Researcher: How does a nanobody cover a helical surface where exposed tryptophans, methionines and isoleucines lie among charged and polar groups? It has to bury the greasy side chains without stranding the polar ones. The target is a HEAT repeat domain-containing protein from Methanomicrobiales.

Target sequence: MSYMDIENLSMDELLKLLRHREIEIRWRAARALGSCGGDAVNPLIARLYDDDQNVRMLSIWSLGRIGDKRAIGPISRALHDPDTMIQIASEGALSRLRRS

Starting nanobody: QVQLVESGGGSVQAGGSLRLSCAASGSTFSNFIKAWFRQAPGKGREGVAVIFPDGTSFDAVKGRFTISQDNAKNTLYLQMNSLKPEDTAMYYCAAEGPPVWGYGGSIEDNMAYWGQGTQVTVSS

A model of the two together, with the target as the first chain:
């Protein structure tokens, strides 16, 4: 996969890239998903249960960027994630979601 | 390969401020998720602040700490204000790296690059 057109990939392809081995590609996928509208919300909420903590972290970031309040409940549960970095990201995303 | 070196730790009285620096060498880490962790005596290590590549950042201490980056200098910072004795800890900068196998742990477990730590001591 060339890095040049990641932002034009389908939502399913972008979601798969959240676990890509290259950090730049993972980040660009998360940024692209965060610029999607409400269509990305439910797929990203499903990724909050992913075994990969990087996928969970990036999904929380993307949901906070989208700003759709459907994510508030699911992200509120992530406040109880044993990973303190997931907790921090979840608090930040909730703060953004409650303001929008 | 990225090597991280912290500096800026020291002793300060409660209410004071410190600025920690984390200089990276070997390669640029601008596209990495980067973080500061801390470990107080007798406690587990915990995340304190995280910054995403676009500069979006969060902290665990109600805005008292601000993580920032200077990509031109390949350096990460932690501005620590309104310090309290409970902030006394060894502070570590960390950055994610390429995945090497499946992940089954925390974000901390997936940080590939760690500094040696710098001690912050806050007296009352």
């Amino acid at each position: 996969m060339s890095y040049m057109d990641i932002e034009n990939l389908s939502m399913d392809e972008l979601l798969k890239l959240l676990r890509h081995r290259e950090i730049e590609i993972r980040w660009r996928a998360a940024r692209a998903l965060g610029s999607c509208g409400g269509d990305a919300v439910n797929p990203l909420i499903a990724r909050l249960y992913d075994d990969d903590q990087n996928v969970r972290m990036l999904s929380i970031w993307s949901l906070g960027r989208i700003g759709d309040k459907r994510a508030i409940g699911p992200i509120s549960r992530a406040l109880h994630d044993p990973d303190t970095m997931i907790q921090i990201a979840s608090e930040g995303a909730l703060s953004r979601l409650r303001r929008s | 390969q990225v090597q991280l070196v912290e500096s800026g730790g020291g002793s300060v009285q409660a209410g004071g401020s410190l600025r920690l620096s984390c200089a990276a060498s070997g390669s640029t880490f601008s596209n990495f998720i980067k973080a500061w962790f801390r470990q107080a005596p007798g406690k587990g290590r915990e995340g304190v602040a995280v910054i995403f590549p676009d500069g979006t950042s969060f902290d665990a201490v109600k805005g008292r700490f601000t993580i920032s980056q200077d990509n031109a200098k390949n350096t990460l910072y932690l501005q620590m204000n309104s310090l309290k004795p409970e902030d006394t800890a060894m502070y570590y900068c960390a950055a994610e790296g390429p995945p090497v196998w499946g992940y089954g742990g925390s974000i901390e477990d997936n940080m590939a690059y760690w500094g040696q730590g710098t001690q912050v001591t806050v007296s009352s």

Modeller: All structures and outcomes here are computed predictions, not measurements. Numbering is sequential along each chain, not by an antibody scheme. Each trial makes substitutions in the template, the best binder so far.

Researcher: Take valine in place of Phe52 and serine in place of Tyr103. In CDR2, Phe52 lies against the target's Trp27, Met57 and Trp61; in CDR3, Tyr103 meets target Gln53.

Modeller: The pair ranks worse, and no reliable binding arrangement emerges. Losing aromatic surface may be the cause, but either substitution could be responsible.

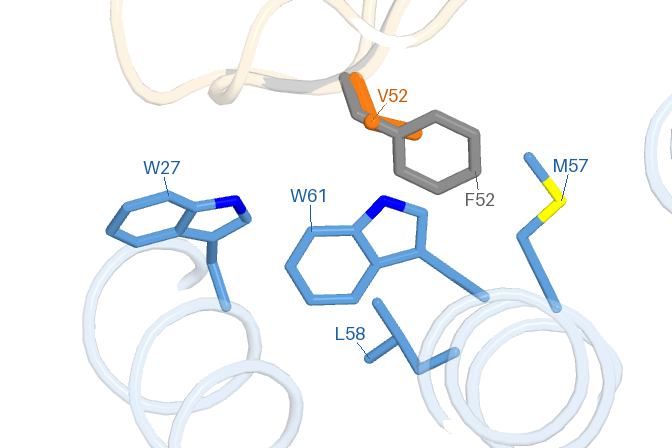
Valine (orange) in place of Phe52 (gray), with target Trp27, Met57, Leu58 and Trp61 in blue. Dashes in these pictures mark polar contacts in a single prediction; the text counts only contacts that most of the models share.

Researcher: What about methionine in place of Phe32 and serine in place of Asp54? Phe32, in CDR1, contacts target Ile23, and Asp54, in CDR2, contacts target Trp27.

Modeller: Together they are expected to hurt. The binder's placement becomes uncertain, so the contacts offer no explanation.

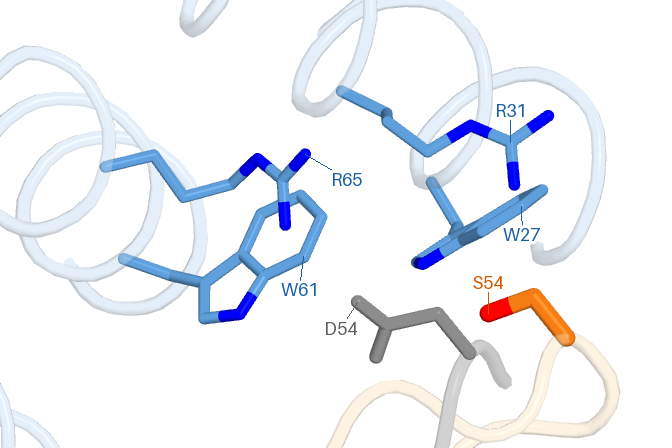
Serine in place of Asp54, with target Trp27, Arg31, Trp61 and Arg65.

Researcher: And leucine in place of Phe52, with tyrosine in place of Gly104? The ring sits against the target's two tryptophans and Met57, while the CDR3 glycine grazes target Gln53.

Modeller: This is predicted to destabilize the complex, and leaves no dependable pose. Both aliphatic replacements at binder position 52 fare poorly, which suggests a preference for a ring, though neither comes alone.

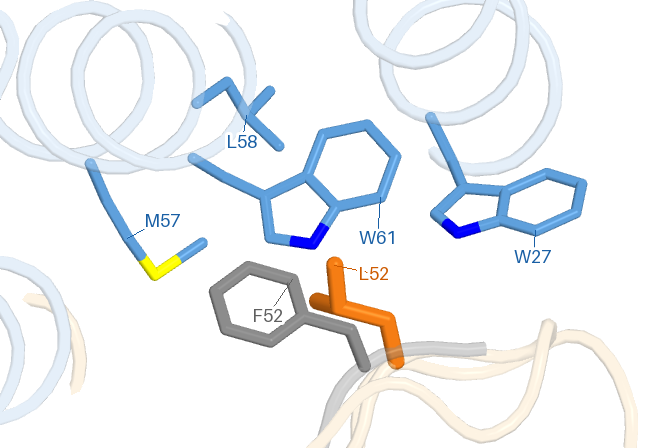
Leucine in place of Phe52, with target Trp27, Met57, Leu58 and Trp61.

Researcher: Consider tyrosine in place of Phe52, at that same patch, and serine in place of Val100, a CDR3 residue with no lasting target contact.

Modeller: Predicted affinity increases greatly, and this becomes the template. Tyr52 stays against target Met57 and Trp61 and hydrogen-bonds to the Met57 backbone. Binder Ile33 gains contact with target Met57 and Leu58, while binder Ser106 loses its backbone hydrogen bond to target Gln53. Ser100 makes no steady contact. A ring that also satisfies a backbone polar group is a plausible reason, but the two substitutions are not separated.

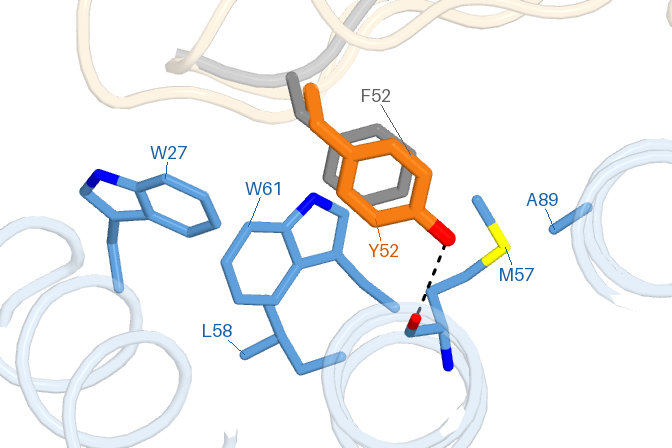
Tyrosine in place of Phe52, with target Trp27, Met57, Leu58, Trp61 and Ala89.

Researcher: What does arginine in place of Pro98 do? This CDR3 proline has no consistent contact with the target.

Modeller: It ranks worse. Arg98 only brushes target Arg21 and Ile23, and binder Ile33 loses target Leu58. The loop may give up proline's rigidity for little in return.

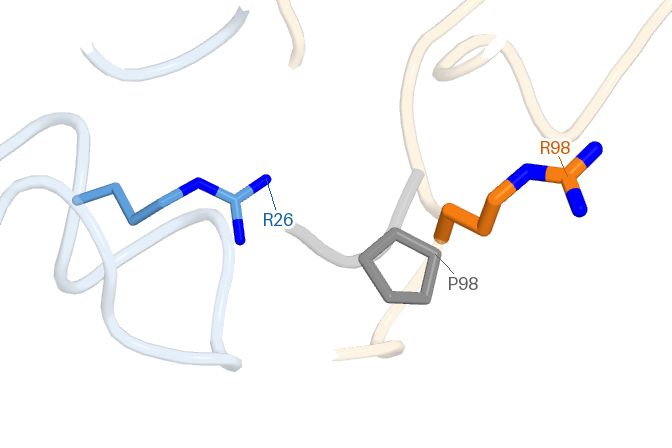
Arginine in place of Pro98, with target Arg26.

Researcher: Suppose arginine in place of Pro98 comes with phenylalanine in place of Ile33, the CDR1 residue resting on target Met57 and Leu58.

Modeller: Predicted affinity decreases sharply. Phe33 keeps only target Leu58, and Arg98 skims target Ile23 and Arg26. Binder Ser106 regains its bond to target Gln53, but binder Tyr52 loses its hydrogen bond and binder Thr56 leaves target Trp61. The drop exceeds that for arginine alone, so the bulkier ring probably disturbs its neighbours.

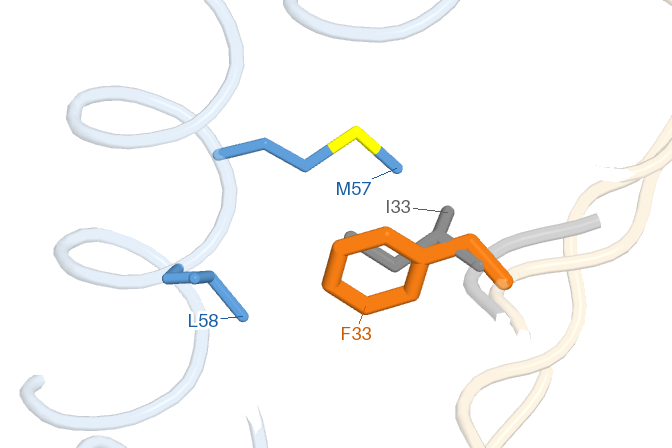
Phenylalanine in place of Ile33, with target Met57 and Leu58.

Researcher: How about glycine in place of Asn31? In the template, this CDR1 residue lightly touches target Ile23, Glu24 and Trp27.

Modeller: That is expected to hurt badly. Gly31 retains just a faint contact with target Ile23. So small a change in contacts hardly explains the result; glycine may loosen the loop.

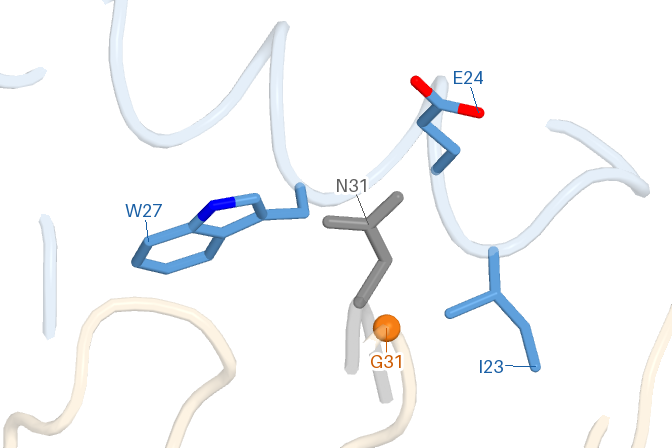
Glycine in place of Asn31, with target Ile23, Glu24 and Trp27.

Researcher: And phenylalanine in place of Ile33 by itself, where isoleucine meets target Met57 and Leu58?

Modeller: It ranks far worse, with no trustworthy placement of the binder. This substitution is enough to do the damage, probably because the space suits a compact branched side chain better than a ring.

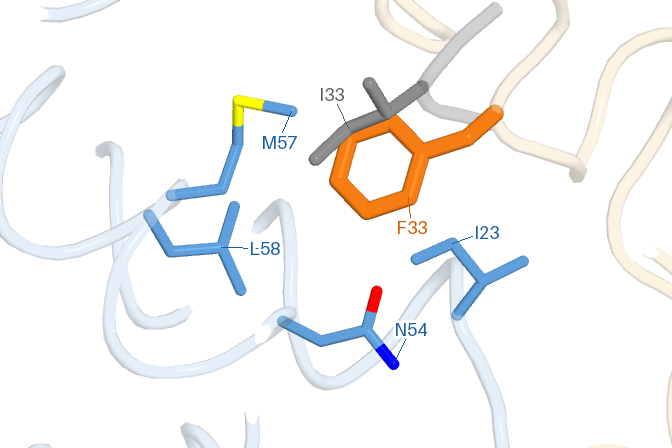
Phenylalanine in place of Ile33, with target Ile23, Asn54, Met57 and Leu58.

Researcher: What happens with serine in place of Pro99, which leans on target Arg21 from CDR3?

Modeller: It is predicted to destabilize the complex considerably. Ser99 scarcely reaches that arginine. The backbones of binder Gly104 and Ser106 gain hydrogen bonds to target Asp51 and Gln53, respectively. However, the binder loses the Tyr52 hydrogen bond, Ile33's contact with target Leu58 and Thr56's with target Trp61. A more flexible CDR3 may shift the binder away from the hydrophobic patch.

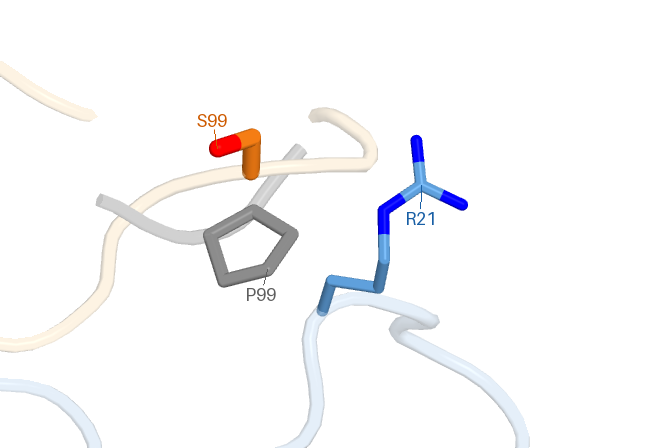
Serine in place of Pro99, with target Arg21 and the old binder laid onto the new pose.

Researcher: Take glutamine in place of Asn31 and threonine in place of Gly102. Asn31 skirts target Ile23, Glu24 and Trp27; Gly102, in CDR3, has no regular partner.

Modeller: Predicted affinity decreases steeply, and the pose is unresolved. The longer amide might fit poorly, or threonine might restrict a turn, but this trial cannot say which.

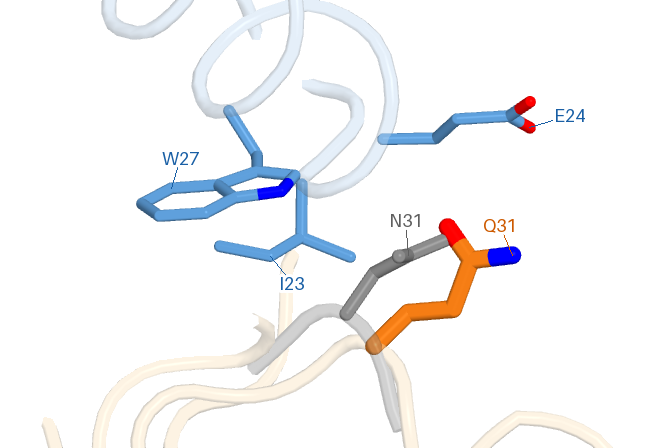
Glutamine in place of Asn31, with target Ile23, Glu24 and Trp27.

Researcher: What of leucine in place of Ala35 and methionine in place of Phe58? Ala35, in CDR1, touches target Met85, and Phe58, in CDR2, covers target Gly92.

Modeller: The design ranks far worse and has no well-defined pose. Leucine may crowd the target's methionine, and a flexible chain may cover a glycine less well than a flat ring does.

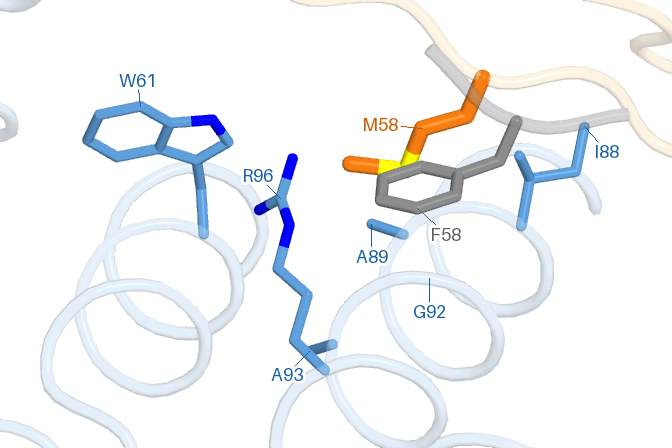
Methionine in place of Phe58, with target Trp61, Ile88, Ala89, Gly92, Ala93 and Arg96.

Researcher: Consider tyrosine in place of Pro53 and aspartate in place of Glu96. The CDR2 proline rests on target Trp27; the CDR3 glutamate contacts target Ile23 and forms a salt bridge with target Arg26.

Modeller: These are expected to hurt a great deal, and no new contacts can be assigned with confidence. Aspartate keeps the charge but shortens its reach, while tyrosine could reshape CDR2. Either might account for it.

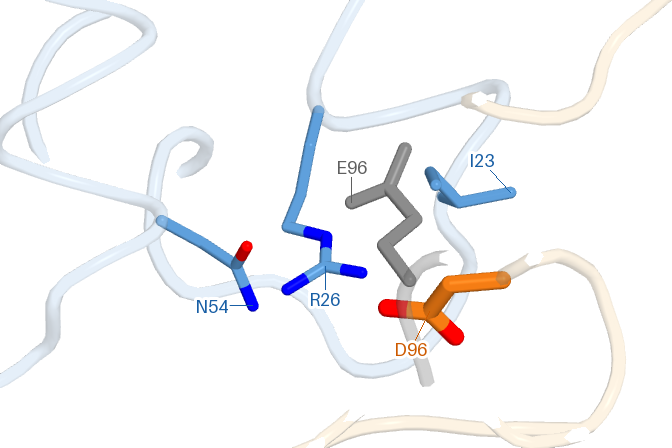
Aspartate in place of Glu96, with target Ile23, Arg26 and Asn54.

Researcher: And valine in place of Asn110, which lies against target Gln53 and Asn54 from CDR3?

Modeller: A large decrease in predicted affinity follows. Val110 keeps only the contact with target Gln53. This part of the target is polar, so an amide probably suits it better than a branched hydrocarbon.

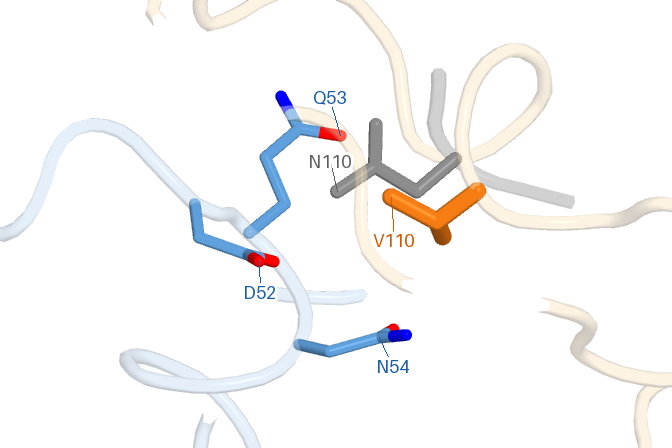
Valine in place of Asn110, with target Asp52, Gln53 and Asn54.

Researcher: How about tyrosine in place of Phe58, over target Gly92, together with arginine in place of Pro98, which has no steady partner?

Modeller: The pair ranks better, and both substitutions enter the template. Tyr58 still covers target Gly92, and Arg98 grazes target Arg26. Binder Asn110 gains a hydrogen bond to target Gln53, while binder Pro99 eases off target Arg21. Since the arginine alone ranks worse, tyrosine likely supplies the benefit, at least in this pairing. It keeps the flat ring, though no contact reveals a role for its hydroxyl.

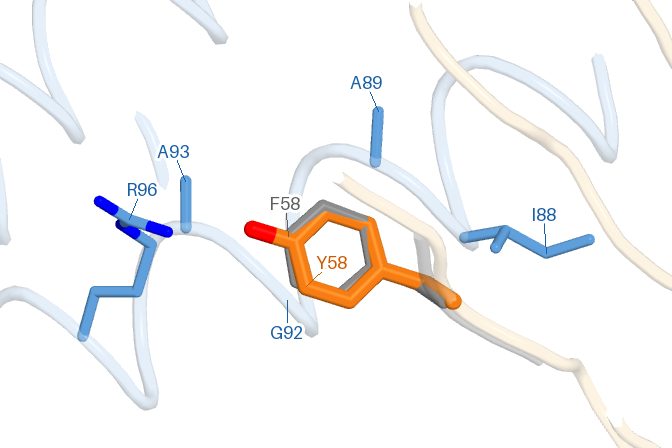
Tyrosine in place of Phe58, with target Ile88, Ala89, Gly92, Ala93 and Arg96.

Researcher: Take isoleucine in place of Val50 and glycine in place of Pro99. Val50, in CDR2, contacts target Met85; Pro99 now only brushes target Arg21 and Arg26.

Modeller: This is predicted to destabilize the complex strongly. Ile50 reaches target Met57 as well as Met85, and binder Trp101 meets target Arg19, but binder Ala35 loses target Met85. Gly99 hardly touches target Arg21. Crowding or a slacker loop could outweigh the added contacts.

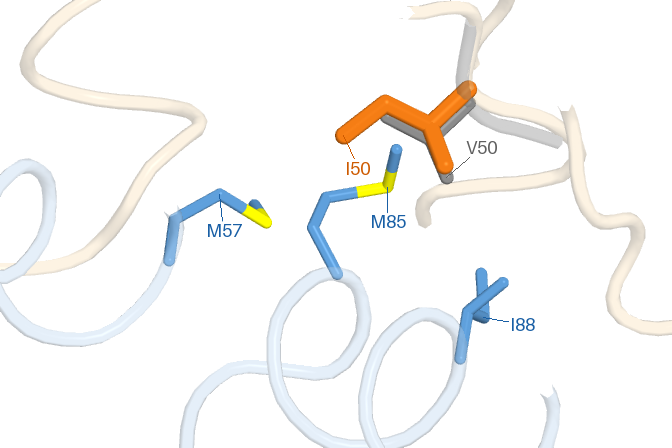
Isoleucine in place of Val50, with target Met57, Met85 and Ile88.

Researcher: What about isoleucine in place of Asp59 and serine in place of Gly105? Both make glancing contacts, Asp59 from CDR2 with target Ile88, and Gly105 from CDR3 with target Asp51, Gln53 and Arg56.

Modeller: Predicted affinity decreases. Ile59 still just grazes target Ile88, and Ser105 skims target Gln53, Arg56 and Asp83. Binder Tyr58 gains target Ile88, and binder Lys62 forms a salt bridge with target Glu91, so the contacts do not explain the decline.

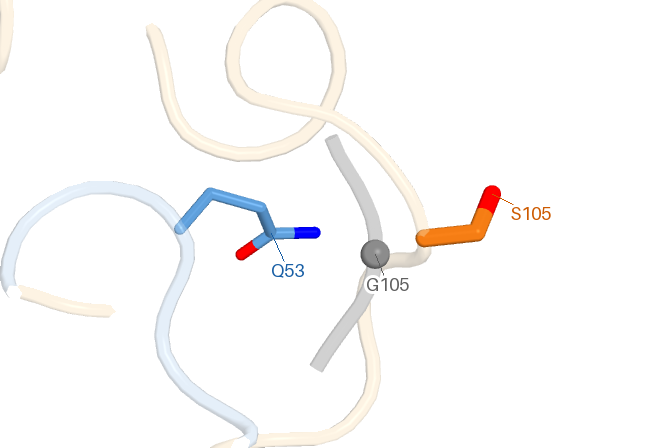
Serine in place of Gly105, with target Gln53.

Researcher: And arginine in place of Ser106, the CDR3 residue lying against target Asp83?

Modeller: That is expected to help, and it is carried forward. Yet Arg106 has no persistent target contact, and binder Asn110 loses its hydrogen bond to target Gln53. Longer-range attraction to the target's acidic groups is possible, but the contacts give no reason.

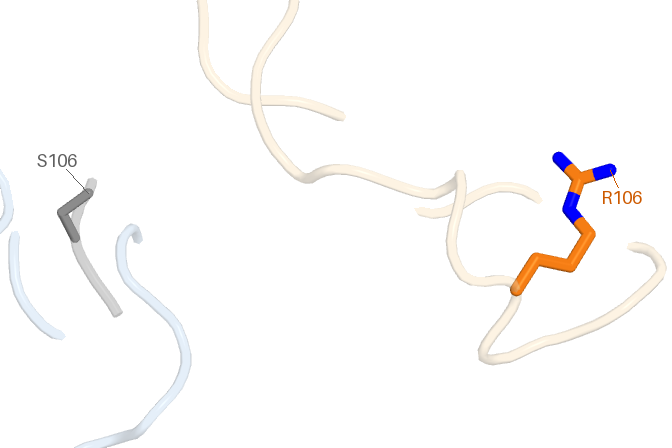
Arginine in place of Ser106, with the old binder laid onto the new pose and no target residue near enough to draw.

Researcher: Which design ranks best overall?

Modeller: The one carrying Tyr52, Tyr58, Arg98, Ser100 and Arg106. It ranks far better than the start, and its interface is predicted with confidence.

Its sequence: QVQLVESGGGSVQAGGSLRLSCAASGSTFSNFIKAWFRQAPGKGREGVAVIYPDGTSYDAVKGRFTISQDNAKNTLYLQMNSLKPEDTAMYYCAAEGRPSWGYGGRIEDNMAYWGQGTQVTVSS

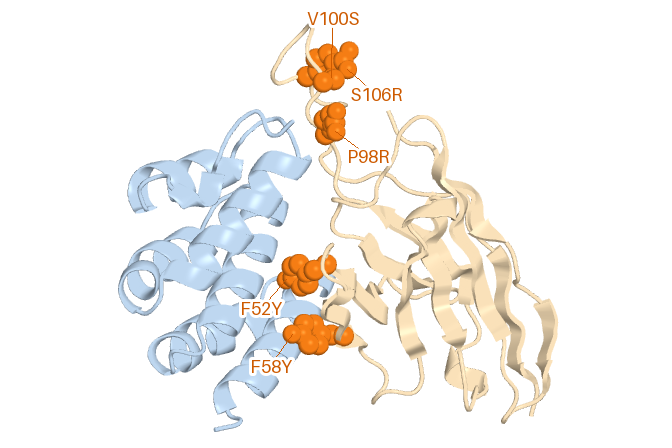
The whole final complex, with the target pale blue, the binder pale orange and side chains that differ from the start as orange spheres.

Researcher: What does this target want from a binder?

Modeller: The predictions favor close-fitting hydrophobic cover with well-placed hydroxyls. Binder Tyr52 and Thr56 lie against target Trp61, the first hydrogen-bonding to the target's Met57 backbone and the second to the tryptophan. A compact binder Ile33 covers target Met57 and Leu58, and the flat ring of binder Tyr58 covers target Ala89 and Gly92. Binder Ala35 and Phe37 meet target Met85, binder Val50 and Ala60 meet target Ile88, and the backbone of binder Gly47 bonds to target Thr84.

Around that centre, they favor keeping the binder's Asn31 by target Glu24, Phe32 and Glu96 by target Ile23, Pro53 and Asp54 by target Trp27, and Pro99 by target Arg21. Arginine ranks above serine at binder position 106 without a direct contact.

In the binder, they argue against phenylalanine at 33, glycine at 31, serine at 99 and valine at 110. Aliphatic residues at 52 and extra bulk at 35 or 50 also look unfavorable, though that evidence comes only from paired substitutions. Extra contacts at the rim are not expected to make up for a disturbed fit on the hydrophobic patch.